Scientist: The target is a small heat shock protein (SHSP) domain-containing protein from flowering plants, possibly just one domain of it. Here are the sequences.

Target: FREDSMVIDVGEPADWVKINVRQTKECFEIYALVPGLLREEVHVQSDPAGRLVITGDPDQPDNPWGITAFKKVINLPLRIDPHQTSAVVTLHGQLFVRAPFGHPDM

Starting nanobody: EVQLVESGGGLVQPGGSLRLSCAASGYTSSIQIMGWYRQAPGKGREFVAAIFIGGATNYADSVKGRFTISRDNSKNTVYLQMNSLRAEDTAVYYCAAHLAGRGYDPYWGQGTQVTVSS

This is the structural model for those sequences.
């Protein structure tokens, strides 16, 4: 298993967004650097098959850093439970997602 | 409560090089992006280059391939190496920083003059 094959950019690459995935006994932990985005500009979606999608959409028309919308698809190797998946954006622009493993045949 | 101090500006001939520095001090732990803008007389400020906390960089098309932004990881200092300078690069160069938890408003330095002339 290689982490670089797990994360896919949809559209233009967003190299300024860095994603690290860690697997524990019970869950995946996803750490993403999303500098320059407000909490409300970042969204996380997931499905039981292990697909996790992080999007950012900067709302300011005069964005001084050239930050553009991005979409990262993270293909996790195990099923997850979207109902128990949580996401927090810190004041320092880091996103932390905890995605617990799902039930078989979900 | 972040202060940005630029240095390295000056007079240089076309084709020459300069290296700008920007030292950040104060509450620097919240800095997520540092970069450079420039302003020629009678024009608005234009984006030049940025370096993000994760190491990614972004450049204006007009400077891509000629300018390089870099960062001293042990210090809150960024550099702009400017090569193959042209008369159109003449401007006041401003260091700028984005702090986490702020909107899009950057902190600005006072600027350093770069003049490219024969």
């Amino acid at each position: 298993f290689r982490e670089d094959s797990m994360v896919i950019d949809v559209g233009e690459p967003a190299d300024w967004v860095k994603i690290n995935v860690r697997q524990t006994k019970e869950c995946f932990e996803i750490y993403a650097l999303v500098p320059g985005l407000l909490r409300e500009e970042v969204h996380v979606q997931s499905d039981p098959a292990g697909r996790l999608v992080i999007t950012g959409d900067p709302d300011q028309p005069d964005n001084p850093w050239g930050i553009t919308a991005f979409k990262k698809v993270i293909n996790l190797p195990l099923r997850i439970d979207p109902h128990q998946t949580s996401a927090v954006v810190t004041l320092h622009g880091q996103l932390f997602v905890r995605a617990p493993f799902g039930h078989p045949d979900m | 409560e972040v202060q940005l101090v630029e240095s390295g500006g000056g007079l240089v001939q076309p084709g020459g090089s300069l290296r700008l520095s920007c030292a950040a001090s104060g509450y620097t732990s919240s800095i997520q992006i540092m970069g450079w803008y420039r302003q020629a007389p009678g024009k608005g400020r234009e984006f030049v280059a940025a370096i993000f906390i994760g190491g990614a960089t972004n450049y204006a098309d007009s400077v891509k391939g000629r300018f390089t932004i870099s960062r001293d990881n042990s210090k809150n200092t960024v550099y702009l190496q400017m090569n193959s300078l042209r008369a159109e690069d003449t401007a006041v160069y401003y260091c700028a920083a984005h702090l986490a938890g702020r909107g899009y408003d950057p902190y600005w330095g006072q600027g350093t003059q770069v003049t490219v002339s024969s």

Where is the site?

Colleague: Mostly on target loops, around Trp16, Pro35, His92 and the stretch from Pro58 to Ile67. Numbering runs sequentially along each chain, without an antibody scheme. Every structure and binding effect we discuss is computed, not measured.

Scientist: The binder's Gln32, in CDR1, rests on target Pro35, and Gly103, in CDR3, grazes target Leu38. Does a variant with Gln32 to His and Gly103 to Lys lose affinity?

Colleague: No, predicted affinity is about preserved, and the starting design remains the incumbent, our best so far. His32 keeps Pro35 and adds target Gly93, Lys103 still only grazes Leu38, and binder Tyr37 picks up target Trp65. The additions apparently count for little.

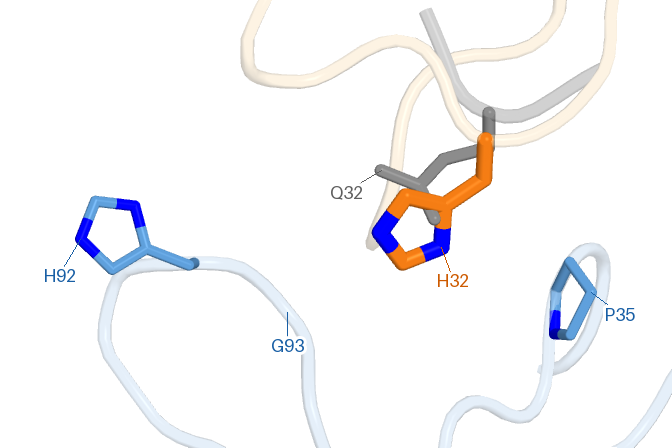
Gln32 to His near target Pro35, His92 and Gly93, with the old side chain gray, the new one orange and target residues blue. The close-ups each come from a single predicted structure, whose polar contacts are dashed; the text goes by what most predictions agree on, which may be fewer bonds.

Scientist: In CDR2, Phe52 contacts target Trp16, Pro35 and Ile67, while CDR3's Pro106 lies against target Pro64 and Trp65. Hypothetically, would Phe52 to Asn with Pro106 to Glu make binding worse or better?

Colleague: Worse, in the prediction, which offers no reliable bound arrangement. Both mutations put polar groups against largely nonpolar surfaces, so either could be responsible.

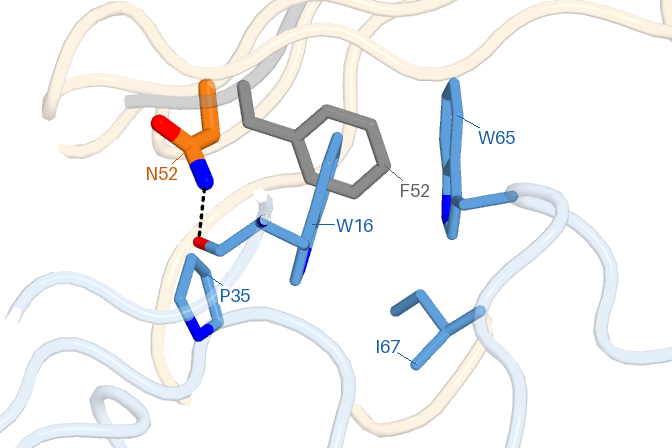
Phe52 to Asn beside target Trp16, Pro35, Trp65 and Ile67.

Scientist: Ile53 in CDR2 sits on target Leu33 and Pro35, and Arg102 in CDR3 brushes target Leu38. Is Ile53 to Val with Arg102 to Leu likely to make the binder stickier?

Colleague: No, it is predicted to be less sticky. Val53 only skims Leu33, and Leu102 makes no lasting contact. Binder Phe47 gains target Trp65, but binder Tyr104 loses target Asn63. Valine may be too short to cover the hydrophobic patch, though both mutations could contribute.

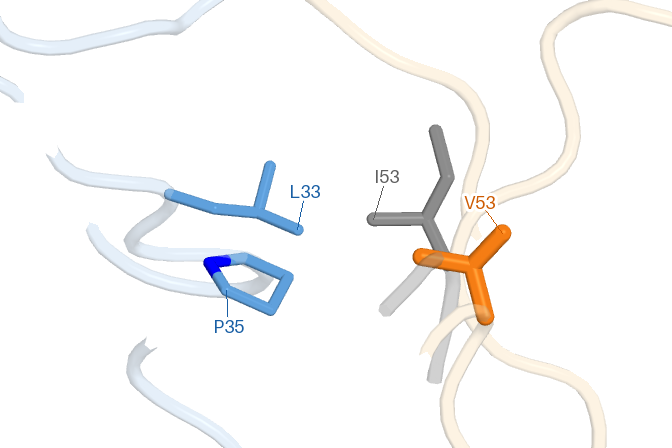
Ile53 to Val beside target Leu33 and Pro35.

Scientist: In CDR3, Gly101 has no steady partner, while Tyr104 hydrogen-bonds to target Glu41 and contacts Gln60, Asn63 and Pro64. Consider Gly101 to Ser with Tyr104 to Ala. Does that raise, lower or preserve binding?

Colleague: It lowers computed binding. Neither new residue engages the target consistently. Alanine probably cannot reach the loop that tyrosine covered, although the serine's effect isn't separated out.

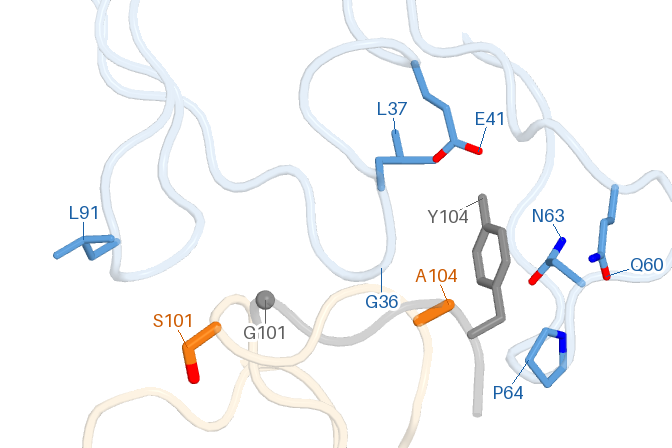
Tyr104 to Ala and Gly101 to Ser, with target Glu41, Gln60, Asn63 and Pro64 among the residues drawn.

Scientist: Ser30 in CDR1 just reaches target His92, and Phe52 lies on target Trp16, Pro35 and Ile67. Gain, loss or no change from Ser30 to Tyr with Phe52 to Tyr?

Colleague: A large predicted gain, making this the incumbent. Tyr30 covers target Leu91 and His92. Tyr52 keeps the ring's contacts and adds a hydrogen bond to the backbone of target Trp65. Binder Ser29 also bonds to His92 through its backbone, while Tyr104 loses target Pro64. Both the added surface and the new bonds plausibly help, so the tyrosines share the credit.

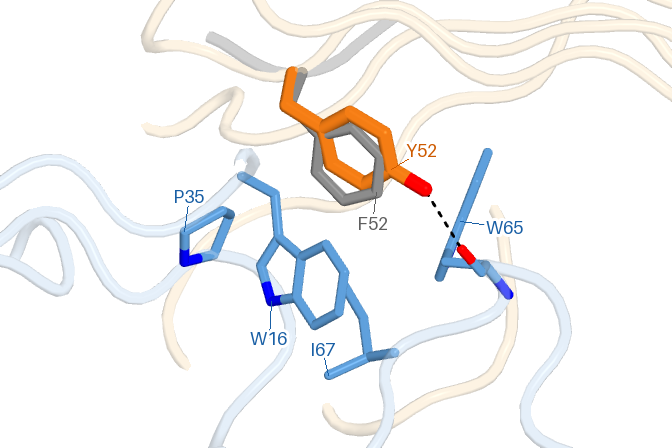
Phe52 to Tyr beside target Trp16, Pro35, Trp65 and Ile67.

Scientist: So Ser29, in CDR1, now bonds to target His92, and Tyr52 has both its ring contacts and that backbone bond. Does a variant with Ser29 to Arg and Tyr52 to Ser lose affinity?

Colleague: Yes, predicted affinity falls sharply, and no dependable complex emerges. Serine retains a hydroxyl, but probably lacks the reach to bond where tyrosine does, and has no ring to pack. The bulky arginine may also disturb CDR1.

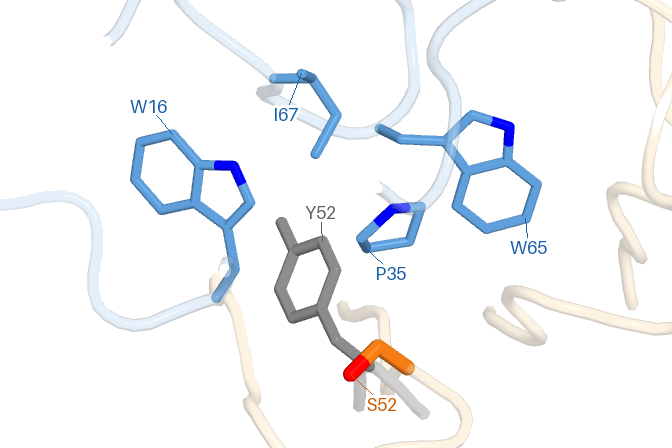
Tyr52 to Ser beside target Trp16, Pro35, Trp65 and Ile67.

Scientist: In the incumbent's CDR3, Ala100 touches target His92. Tyr104 hydrogen-bonds to target Glu41 and the Asp59 backbone, and contacts Gln60 and Asn63. Would Ala100 to Val with Tyr104 to Phe make binding worse or better?

Colleague: Better, as modelled, and both are carried forward. Val100 stays on His92. Phe104 gives up the hydrogen bonds but nestles among target Gly36, Pro58, Gln60, Asn63, Pro64, Trp65 and Ile67. Binder Ile33 gains Ile67, while Tyr30 loses target Leu91 and binder Ala56 loses target Trp16. Without a hydroxyl to satisfy, the ring may settle into more nonpolar surroundings, though valine's share is unknown.

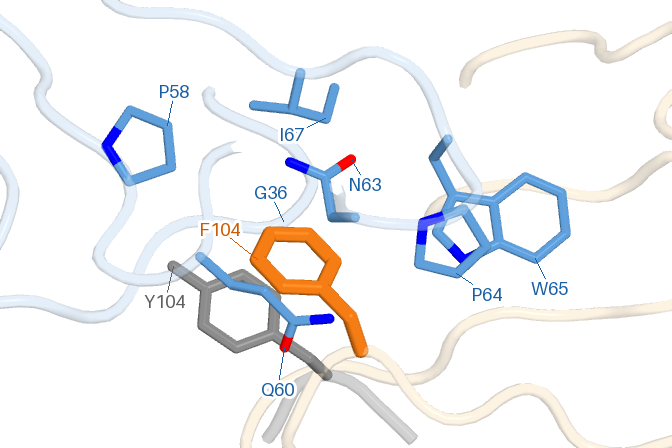
Tyr104 to Phe among target Gly36, Pro58, Gln60, Asn63, Pro64, Trp65 and Ile67.

Scientist: Gly54 in CDR2 skims target Lys18 and Leu33, and Ala97 in CDR3 skims target Trp65. Is Gly54 to Tyr with Ala97 to Ile likely to make the binder stickier?

Colleague: No, it is predicted to be far less sticky, with no trustworthy placement on the target. A light contact need not mean spare room. The turn may require glycine's flexibility, or isoleucine may crowd the base of CDR3.

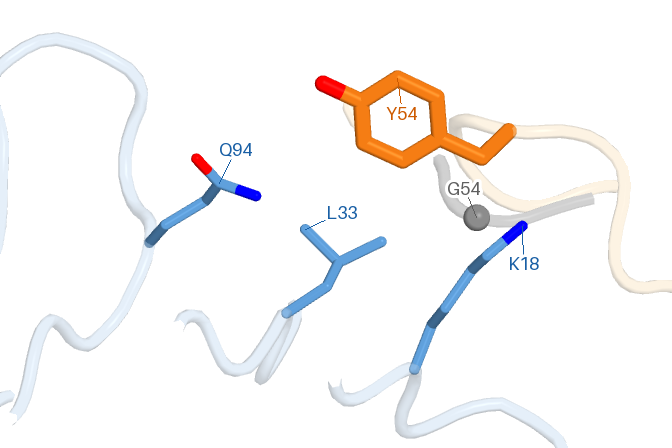
Gly54 to Tyr near target Lys18, Leu33 and Gln94.

Scientist: Ala50 in CDR2 sits against target Trp65, and Gly54 lies at the edge of Lys18 and Leu33. Consider Ala50 to Val with Gly54 to Ala. Does that raise, lower or preserve binding?

Colleague: It greatly lowers predicted binding, leaving the docking uncertain. Both additions are small, so I suspect a tight fit against Trp65, a need for glycine at 54, or both.

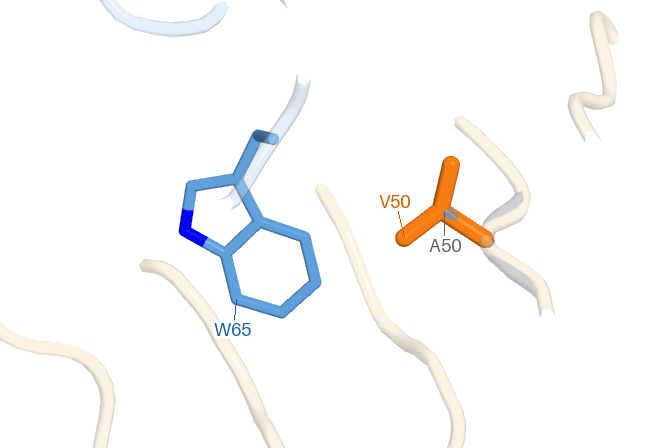
Ala50 to Val beside target Trp65, with the variant laid onto the earlier design's pose.

Scientist: The binder's Tyr30 and Val100 both lean on target His92. Gain, loss or no change from Tyr30 to Phe with Val100 to Leu?

Colleague: A predicted loss. Both still touch His92 and Leu100 adds target Gly93, while binder Ala56 loses a contact with target Asp15. These contacts don't really explain the drop.

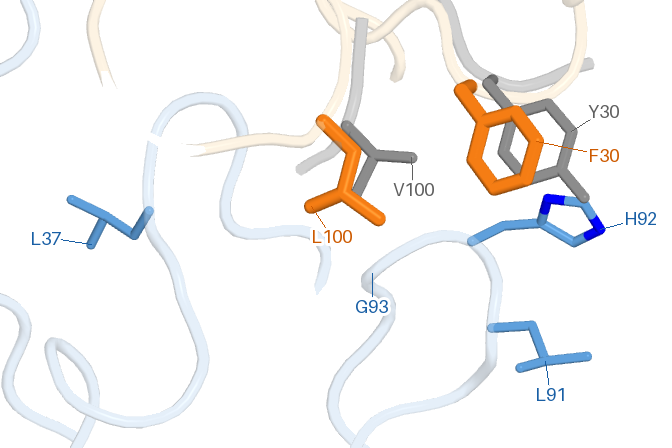
Val100 to Leu and Tyr30 to Phe near target Leu37, Leu91, His92 and Gly93.

Scientist: Ala50 touches target Trp65, and Tyr52 bonds to that residue's backbone while covering Trp16, Pro35 and Ile67. Does a variant with Ala50 to Trp and Tyr52 to Asn lose affinity?

Colleague: Yes, a great deal is predicted to be lost, and the complex can't be modelled with confidence. Tryptophan may be too big for alanine's space, and asparagine is unlikely to replace the ring's packing.

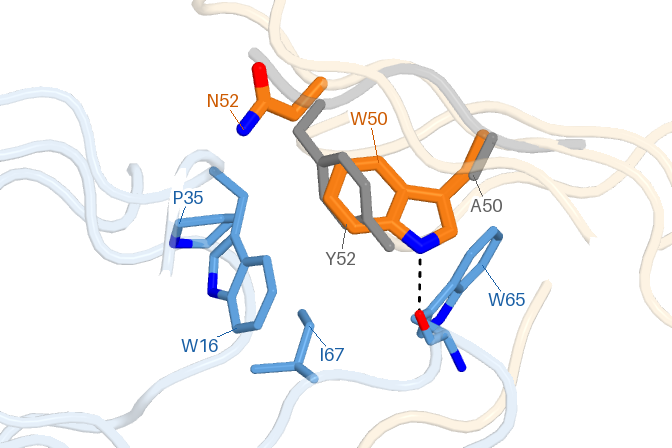
Tyr52 to Asn and Ala50 to Trp near target Trp16, Pro35, Trp65 and Ile67.

Scientist: Ala56 in CDR2 contacts target Asp15, and Ala96 at the base of CDR3 contacts target Trp65. Hypothetically, would Ala56 to His with Ala96 to Phe make binding worse or better?

Colleague: Much worse, by prediction, with no convincing binding mode. Phenylalanine could take up the room Trp65 needs, though the histidine might also crowd its neighbours.

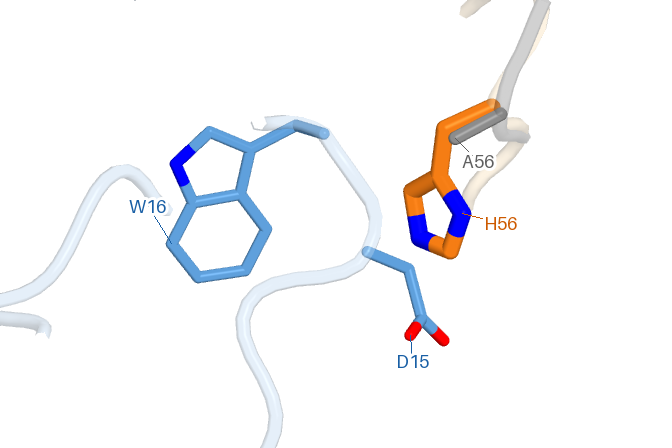
Ala56 to His near target Asp15 and Trp16, with the variant laid onto the earlier design's pose.

Scientist: Val100 rests on target His92, and Phe104 fits between target Gly36 and the loop from Pro58 to Ile67. Is Val100 to Ala with Phe104 to Met likely to make the binder stickier?

Colleague: Yes, it is predicted to be stickier, and becomes the incumbent. Ala100 keeps His92. Met104 contacts target Gly36, Asn63 and Ile67, and its backbone hydrogen-bonds to Trp65. Tyr30 regains target Leu91, while binder Ile33 loses Ile67. Flexible methionine may fill the space while letting the backbone form that bond. With alanine restored, Met104 is also the only difference from the earlier incumbent carrying Tyr104, so the evidence favors methionine over tyrosine here.

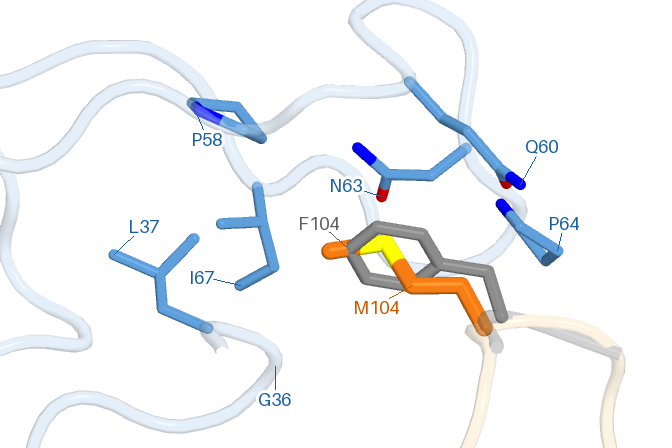
Phe104 to Met, with target Gly36, Asn63 and Ile67 among the surrounding residues.

Scientist: In this incumbent's CDR1, Ser29 hydrogen-bonds to target His92, and Gln32 lies on target Pro35 and bonds to the Gly36 backbone. Consider Ser29 to Ile with Gln32 to Pro. Does that raise, lower or preserve binding?

Colleague: It steeply lowers expected binding, and no firm pose is found. Neither new side chain can hydrogen-bond, and proline may also distort the loop.

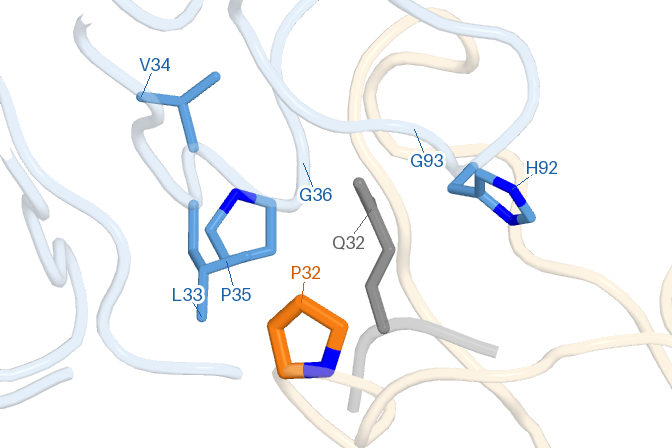
Gln32 to Pro near target Pro35, Gly36 and His92.

Scientist: Gln32 holds target Pro35 and Gly36, while Met104 meets Gly36, Asn63, Trp65 and Ile67. Gain, loss or no change from Gln32 to Ile with Met104 to Tyr?

Colleague: A large predicted loss, without a credible bound structure. Tyr104 is compatible with a complex in earlier designs, so undoing methionine's advantage may be only part of it. Branched, nonpolar isoleucine probably suits the spot beside the Gly36 backbone poorly.

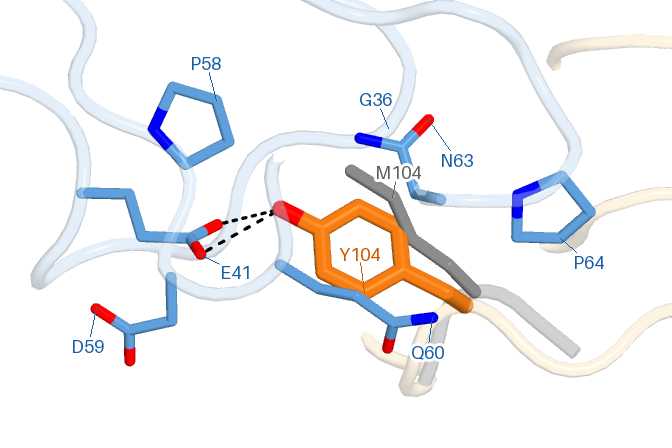
Met104 to Tyr, with target Gly36, Glu41, Asp59, Gln60 and Asn63 among the residues drawn.

Scientist: Gln32 and Tyr52 both touch target Pro35, and they bond to the backbones of Gly36 and Trp65 respectively. Does a variant with Gln32 to Ile and Tyr52 to Asn lose affinity?

Colleague: Yes, predicted affinity drops heavily, and the binder's position is unresolved. Both bonds are probably lost, along with the ring's packing. Each mutation also appears in other weakened variants, but never alone.

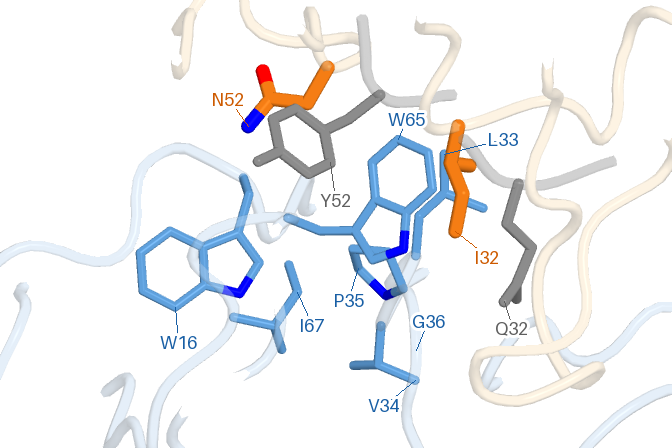
Gln32 to Ile and Tyr52 to Asn near target Trp16, Pro35, Gly36, Trp65 and Ile67.

Scientist: Which design comes out best overall?

Colleague: The one carrying Ser30 to Tyr, Phe52 to Tyr and Tyr104 to Met. It is predicted to bind far better than the start, with a confidently modelled interface.

Its sequence: EVQLVESGGGLVQPGGSLRLSCAASGYTSYIQIMGWYRQAPGKGREFVAAIYIGGATNYADSVKGRFTISRDNSKNTVYLQMNSLRAEDTAVYYCAAHLAGRGMDPYWGQGTQVTVSS

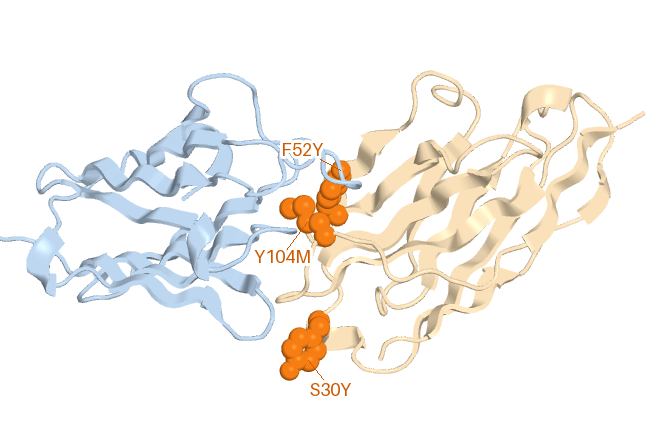
The final complex, with the target pale blue, the binder pale orange and side chains that differ from the start as orange spheres.

Scientist: What does this target want from a binder?

Colleague: The predictions favor nonpolar packing around target Pro35 and Trp65, secured by hydrogen bonds to the target's backbone. On the binder, that means tyrosine at 52 for both ring and hydroxyl, and methionine at 104, followed by phenylalanine. Ile33, Ile53, His98 and Pro106 supply further packing, while Gln32 bonds to target Gly36 and framework Tyr37 to target Pro64. Around target His92, they favor Ser29, Tyr30 and a small side chain at 100.

They argue against small polar residues at 52, alanine at 104, valine at 53, isoleucine or proline at 32, replacing Gly54, and extra bulk at 50, 56, 96 or 97. Those mutations all come in pairs, so each warning about a single position is an inference.